The target was a bacterial riboflavin kinase, or possibly one domain of it: MKFSAHVISGTGKGKKLGFPTLNLEMSEVPEIEEGVYSCFARLGKGGIRVPAVMHFGSRPTLGTEPSCEVHILDHKIALPPQYLTVELADKIRDIRDFGTSEKLAEQLGKDTEAARAMLCVSC

The starting binder was a nanobody of 114 residues: QVQLVESGGGLVQAEGSLRLSCLVSGDFYFYGAMGWYRQAPGKQREFVARISYFGDPEYADSVRGRFTISKDNSKKTLYLQMGSLQPEDTAVYYCRLGIVNSYWGQGTQVTVSS

The predicted pose of the binder on its target:
Amino acid sequence: MKFSAHVISGTGKGKKLGFPTLNLEMSEVPEIEEGVYSCFARLGKGGIRVPAVMHFGSRPTLGTEPSCEVHILDHKIALPPQYLTVELADKIRDIRDFGTSEKLAEQLGKDTEAARAMLCVSC
Amino acid sequence: QVQLVESGGGLVQAEGSLRLSCLVSGDFYFYGAMGWYRQAPGKQREFVARISYFGDPEYADSVRGRFTISKDNSKKTLYLQMGSLQPEDTAVYYCRLGIVNSYWGQGTQVTVSS
């Protein structure tokens, strides 16, 4: 499954946990289950295709409203693109409350390693 | 290509137990979420249990406390331990790999007699 969505302003909470994200316009995300997904992201028109993790839904640990956020793996984004093309690979896990932001950050690290494995980044 | 082969179904008395297995074979990538679904005659296929990449389970309310989903990554096998079986659990049980782009097994028949 592949879709495109505009990048919008976010809260910055993922960045404070060491996992900066690109927030997507929710109305442009297809009807899928909430969850954490491995995916590839293409940064704007004609941009590079990079491995990523997509968080679709709320973050109960942080008490946030539902959002769609994409964390790019192994690449630094100097200038956010106007839109992102997402190629969903599969669901890693459901959304959970981890109790503390420290435990959430630990899980976000595990999510990136799961995505590397599922996307065969090192193959 | 990814292939899923279920086994362990059969005929069992009410209150009995069965253990289903799903052997995953195929290509070169690691697997995401996996699950079990079931379909009784004349009914739609329904969710039974799911296990995340990390091994965290989720269950349908109708089976919670009676069924246990697990996996063994070294054997590429997904399990469903079914206990306290009731006639209502009679169905073909299907293994599912993935949520976005799903692979399905052929199914294994579970029949619970009263």

The site centered on a target strand, Leu88 to Arg93, followed by a loop bearing Asp94 and Arg96. Beside it, a helix presented Lys110, Ala114, Ala117 and Met118. The nanobody met this surface with its binding loops, CDR1, CDR2 and CDR3. Numbering is sequential along each chain and follows no antibody scheme.

Each candidate was made by editing the incumbent, the best binder so far. All structures and outcomes came from computation, and none from experiment.

## Candidate 1: positions 53 and 99

The variant combining tyrosine 53 to tryptophan in CDR2 with isoleucine 99 to arginine in CDR3 was predicted to be a poorer binder. In the incumbent, Tyr53 shared a backbone hydrogen bond with target Ile92 and lay against Ile92, Ala114 and Met118, while binder Ile99 engaged target Asp90 and Lys91. The candidate could not be placed reliably, and neither edit could be blamed alone.

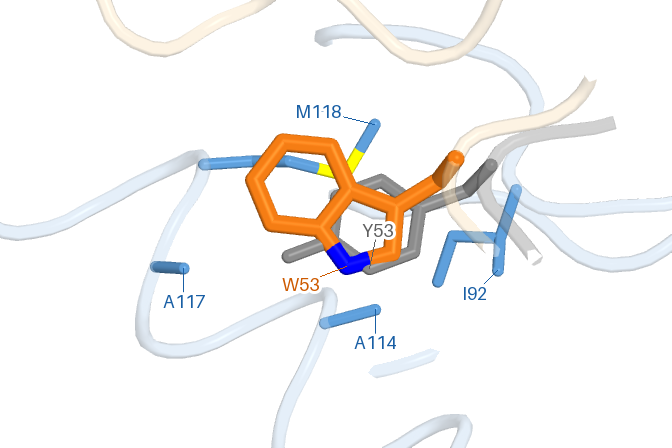
Tyrosine 53 to tryptophan, with the old side chain gray, the new one orange, and target Ile92, Ala114, Ala117 and Met118 blue. Here and below, any dashes link polar atoms that lie close in one sampled model; the discussion ignores those that don't recur across predictions.

## Candidate 2: position 98

With glycine 98 to alanine in CDR3, predicted binding went down. Both residues only grazed target Asp90, but the backbone of binder Val100 lost its hydrogen bond to that aspartate as binder Gly32 gained one. The added methyl group may have shifted the loop.

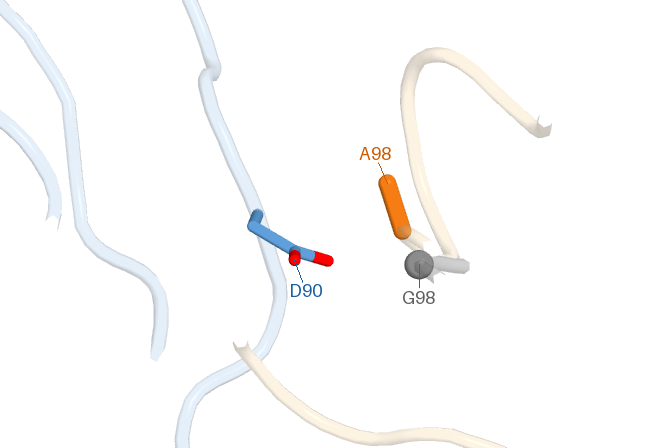
Glycine 98 to alanine beside target Asp90.

## Candidate 3: position 30

Changing phenylalanine 30 to lysine in CDR1 tightened the modeled grip, and this candidate became the incumbent. The phenylalanine had rested on target Ala117 and Met118, whereas the lysine only brushed Asp90 and Met118. These contacts did not explain the gain.

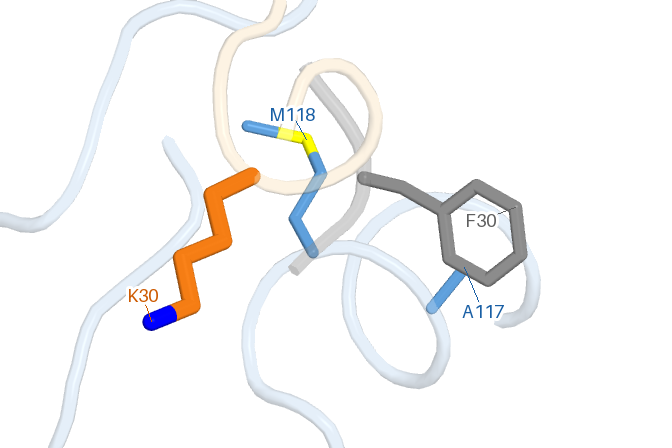
Phenylalanine 30 to lysine near target Ala117 and Met118.

## Candidate 4: position 53

With tyrosine 53 to glutamine, the computed interaction lost a great deal of strength. No dependable pose emerged. Glutamine can form hydrogen bonds, but probably could not replace an aromatic ring against the nonpolar patch of target Ile92, Ala114 and Met118.

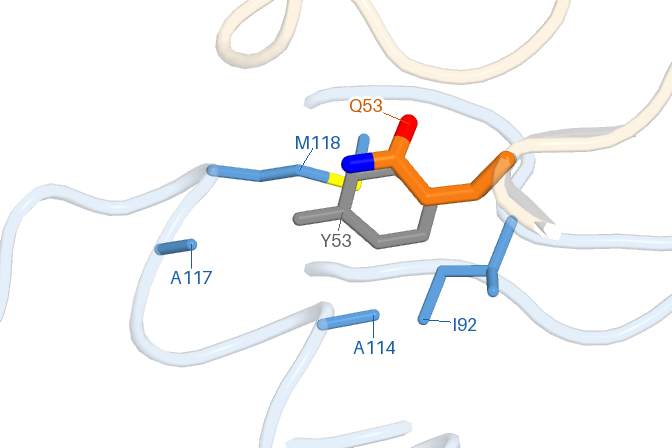
Tyrosine 53 to glutamine among target Ile92, Ala114, Ala117 and Met118.

## Candidate 5: position 29

When tyrosine 29 to tryptophan was modeled in CDR1, the complex was essentially unaffected, and the incumbent stayed. Either ring leaned on target Cys120, and the larger one found no new partner.

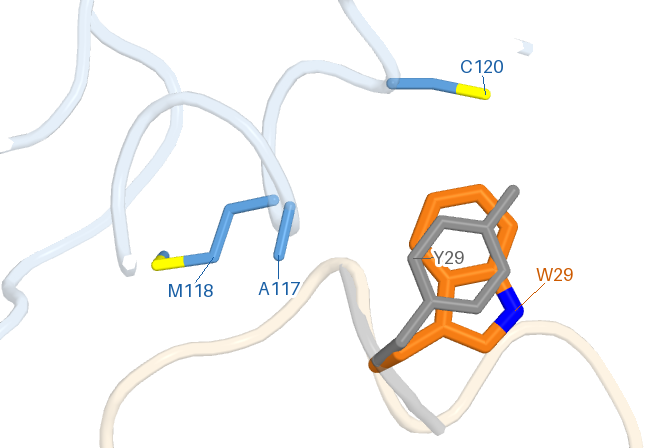
Tyrosine 29 to tryptophan near target Ala117, Met118 and Cys120.

## Candidate 6: position 33

The alanine 33 to leucine variant behaved as an improved binder in the prediction and became the incumbent. This CDR1 residue kept its backbone pairing with target Lys91 and now also packed against it, plausibly because leucine could reach the hydrocarbon part of the lysine. Binder Arg50 also gained a salt bridge to target Glu33.

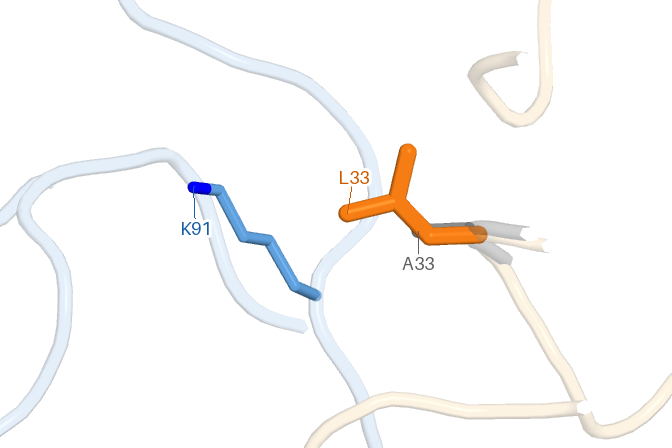
Alanine 33 to leucine beside target Lys91.

## Candidate 7: position 32

With glycine 32 to glutamate in CDR1, predicted binding fell. The glycine's backbone had hydrogen-bonded to target Asp90, whereas the glutamate pressed on Asp90 and Met118, bringing like charges together. Binder Tyr31 gained packing on the helix, but binder Leu33 and Tyr53 lost their backbone bonds to the strand, suggesting that the added side chain disturbed that pairing.

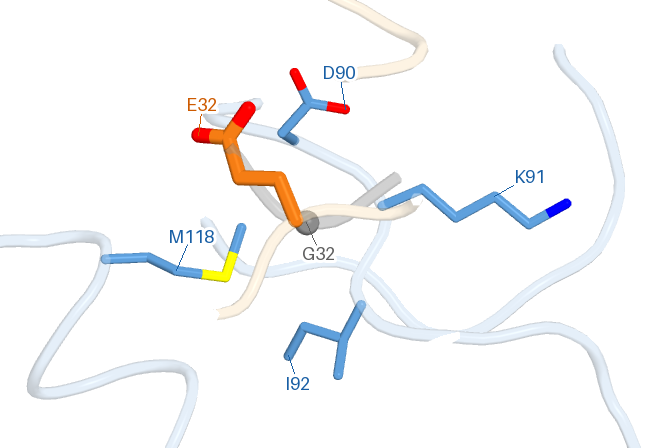
Glycine 32 to glutamate with target Asp90, Lys91, Ile92 and Met118.

## Candidate 8: position 50

Changing arginine 50 to lysine in CDR2 left the modeled grip about as it was, and arginine was retained. Lysine kept the salt bridge to target Asp94 and stayed near the like-charged Lys91, but lost the bridge to Glu33, which therefore seemed dispensable. Binder Glu58 also no longer sat close to target Asp94, perhaps offsetting the loss.

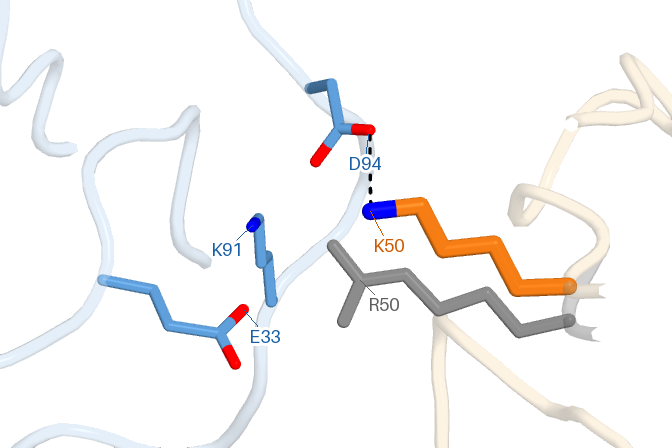
Arginine 50 to lysine with target Glu33, Lys91 and Asp94.

## Candidate 9: position 53

The predicted interaction of the tyrosine 53 to alanine variant was weaker than the incumbent's. Alanine scarcely reached target Ile92, giving up the packing on Ala114 and Met118 and even the backbone hydrogen bond. The ring probably helped hold the main chain in place.

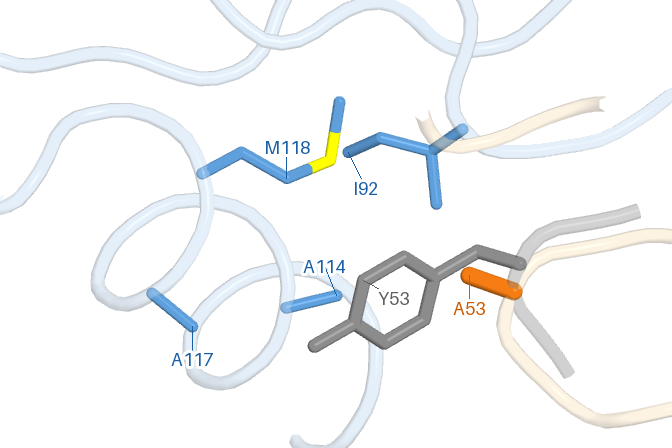
Tyrosine 53 to alanine among target Ile92, Ala114, Ala117 and Met118.

## Candidate 10: positions 30 and 54

When lysine 30 to alanine was modeled with phenylalanine 54 to tyrosine in CDR2, the complex was about as stable as before, and neither edit was kept. Binder Ala30 settled on target Ala117 and Met118, and binder Tyr29 reached target Cys123. Like the phenylalanine, Tyr54 lay against target Ile92, Arg93 and Lys110. It left Ala114 but added hydrogen bonds to Gln107, Asp111 and the helix backbone. The edits may have offset each other, or each may have done little.

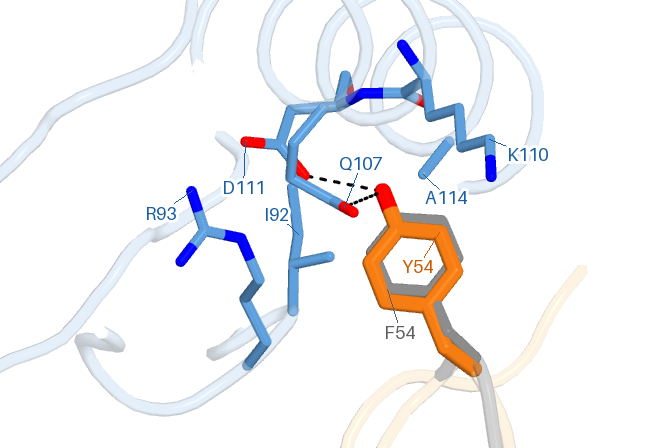
Phenylalanine 54 to tyrosine with target Ile92, Arg93, Gln107, Lys110 and Asp111.

## Candidate 11: positions 30 and 56

The variant pairing lysine 30 to leucine with aspartate 56 to glycine in CDR2 was predicted to be a severely compromised binder. Asp56 had formed a salt bridge with target Arg96, which glycine could not make. With no trustworthy pose and both edits made together, the cause remained open.

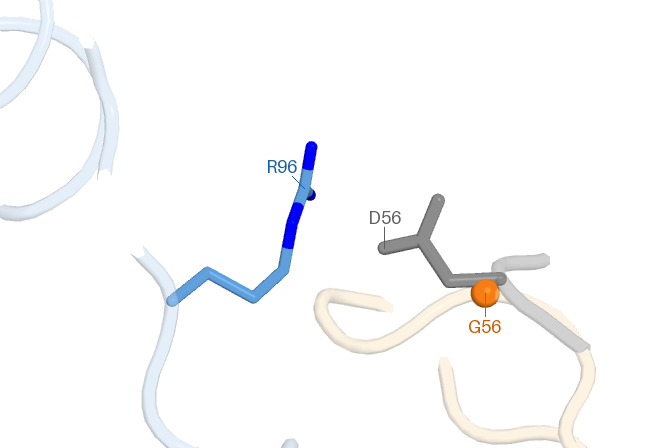
Aspartate 56 to glycine near target Arg96, with the variant laid onto the earlier design's pose.

## Candidate 12: position 50

With arginine 50 to asparagine, predicted binding dropped sharply. The short, neutral side chain hardly met target Asp94, and the salt bridges to Asp94 and Glu33 were gone. Since lysine had been tolerated, the position appeared to need a positive charge on a long side chain.

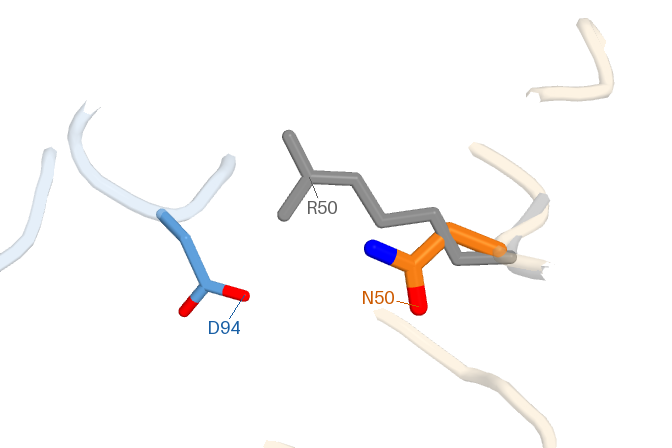
Arginine 50 to asparagine near target Asp94, with the old binder laid onto the new pose.

## Candidate 13: position 53

Changing tyrosine 53 to glutamate greatly loosened the modeled grip. The candidate had no reliable placement. As with glutamine, the ring was gone, and burying a charge against the target's nonpolar patch would probably have been costly too.

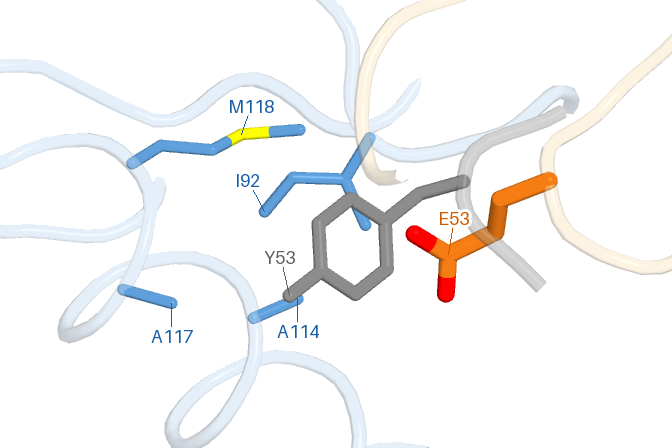
Tyrosine 53 to glutamate among target Ile92, Ala114, Ala117 and Met118.

## Candidate 14: positions 52 and 54

With serine 52 to aspartate and phenylalanine 54 to tyrosine, both in CDR2, the computed interaction gained strength, giving a new incumbent. Asp52 kept the serine's contact with target Arg93 and added a salt bridge to Arg96. Binder Tyr54 again hydrogen-bonded to target Gln107 and Asp111 and the backbone of Lys110 and Asp111, while binder Leu33 gained a backbone bond to target Asp90. Neither edit was tried alone, so the credit belonged to the pair.

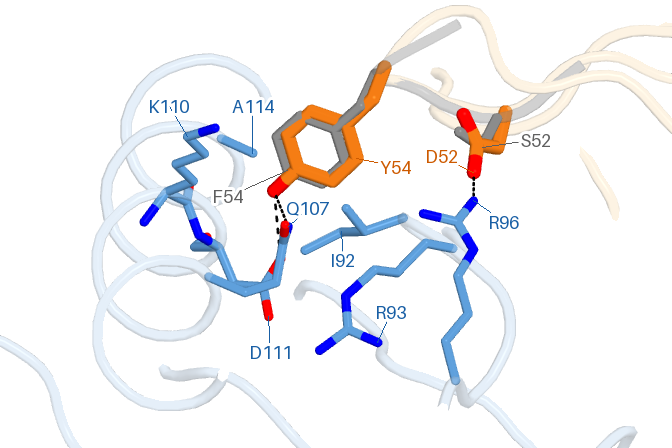
Serine 52 to aspartate and phenylalanine 54 to tyrosine with target Arg93, Arg96, Gln107, Lys110 and Asp111.

## Candidate 15: position 56

When aspartate 56 to isoleucine was modeled, stability was little changed, and aspartate stayed. Isoleucine still lay against target Arg96 but made no salt bridge. Binder Asp52, now paired with the same arginine, may have made this charge redundant.

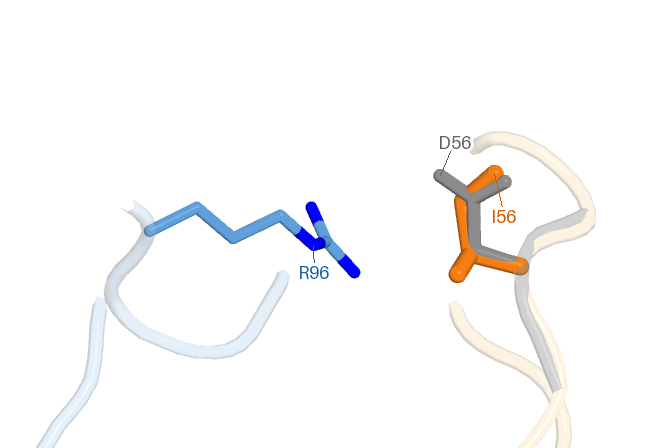
Aspartate 56 to isoleucine beside target Arg96.

## Candidate 16: positions 50 and 53

The variant carrying arginine 50 to threonine and tyrosine 53 to arginine was predicted to be a far poorer binder. Thr50 made no lasting contact in place of the salt bridges, and Arg53 touched only target Met118, losing the backbone bond to Ile92. Binder Leu33 and Tyr54 also lost hydrogen bonds to target Asp90 and Gln107, respectively. Both edited positions had already proved sensitive, so either could have been responsible.

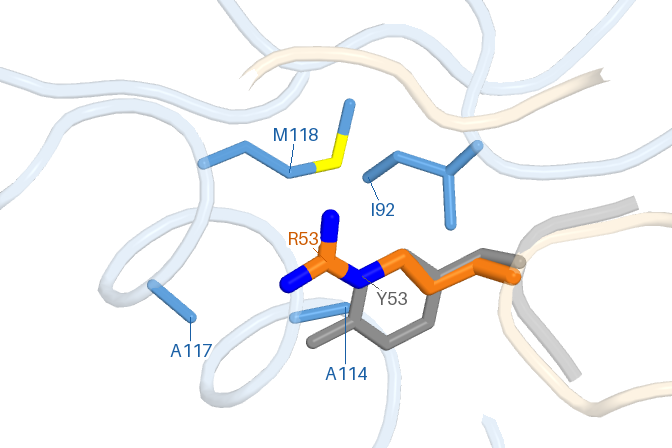
Tyrosine 53 to arginine among target Ile92, Ala114, Ala117 and Met118.

## Candidate 17: positions 32 and 54

With glycine 32 to arginine and tyrosine 54 to tryptophan, predicted binding went down. Arg32 formed a salt bridge with target Asp90 and touched Met118, and binder Tyr31 gained helix contacts, but binder Leu33 lost its backbone bonds to the strand and Tyr29 left target Cys120. Trp54 still packed but lacked the tyrosine's hydrogen bonds. The edits could not be separated, though the resemblance to glutamate at 32 suggested that bulk there was disruptive whatever its charge.

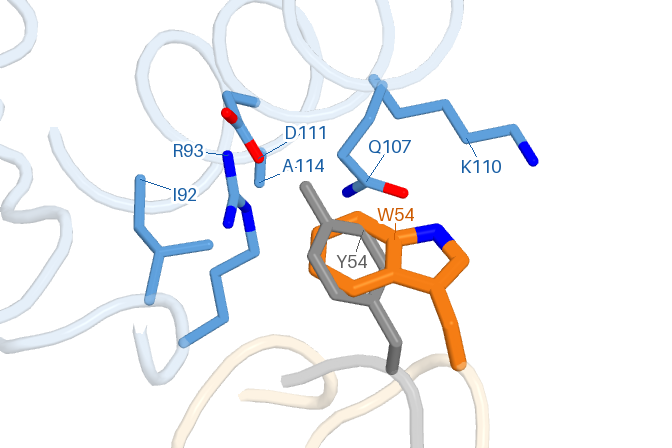
Tyrosine 54 to tryptophan with target Ile92, Arg93, Gln107, Lys110, Asp111 and Ala114.

## The resulting design

Candidate 14 was the best overall and was predicted to bind far better than the start. It carried phenylalanine 30 to lysine, alanine 33 to leucine, serine 52 to aspartate and phenylalanine 54 to tyrosine: QVQLVESGGGLVQAEGSLRLSCLVSGDFYKYGLMGWYRQAPGKQREFVARIDYYGDPEYADSVRGRFTISKDNSKKTLYLQMGSLQPEDTAVYYCRLGIVNSYWGQGTQVTVSS

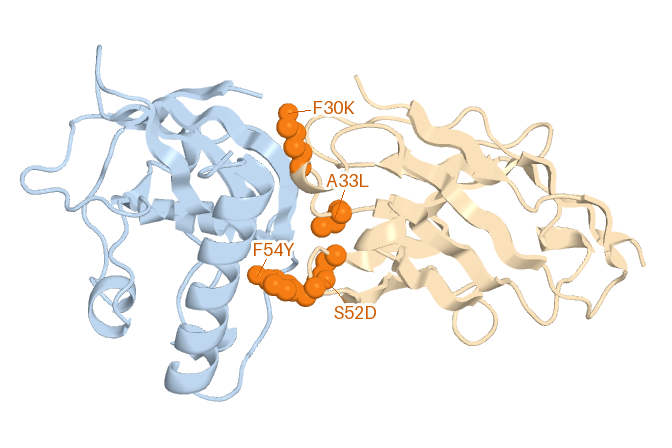
The final complex, with the target pale blue, the binder pale orange and side chains that differ from the start as orange spheres.

The predictions favored a binder whose backbone gripped target Asp90 to Ile92 through Gly32, Leu33, Tyr53, Ile99 and Val100. Among binder side chains, they favored tyrosine at 53 on the nonpolar patch, leucine at 33 against target Lys91, and arginine or lysine at 50 facing target Asp94. Aspartate at 52 and tyrosine at 54 were favored together, reaching target Arg96 and the helix. Lysine was preferred to phenylalanine at 30 for no evident reason, while 29 tolerated tryptophan and 56 tolerated isoleucine. The predictions argued against replacing binder Tyr53, putting a short neutral residue at 50, or adding side chains at glycines 32 and 98, where new contacts came at the expense of existing backbone bonds to the strand.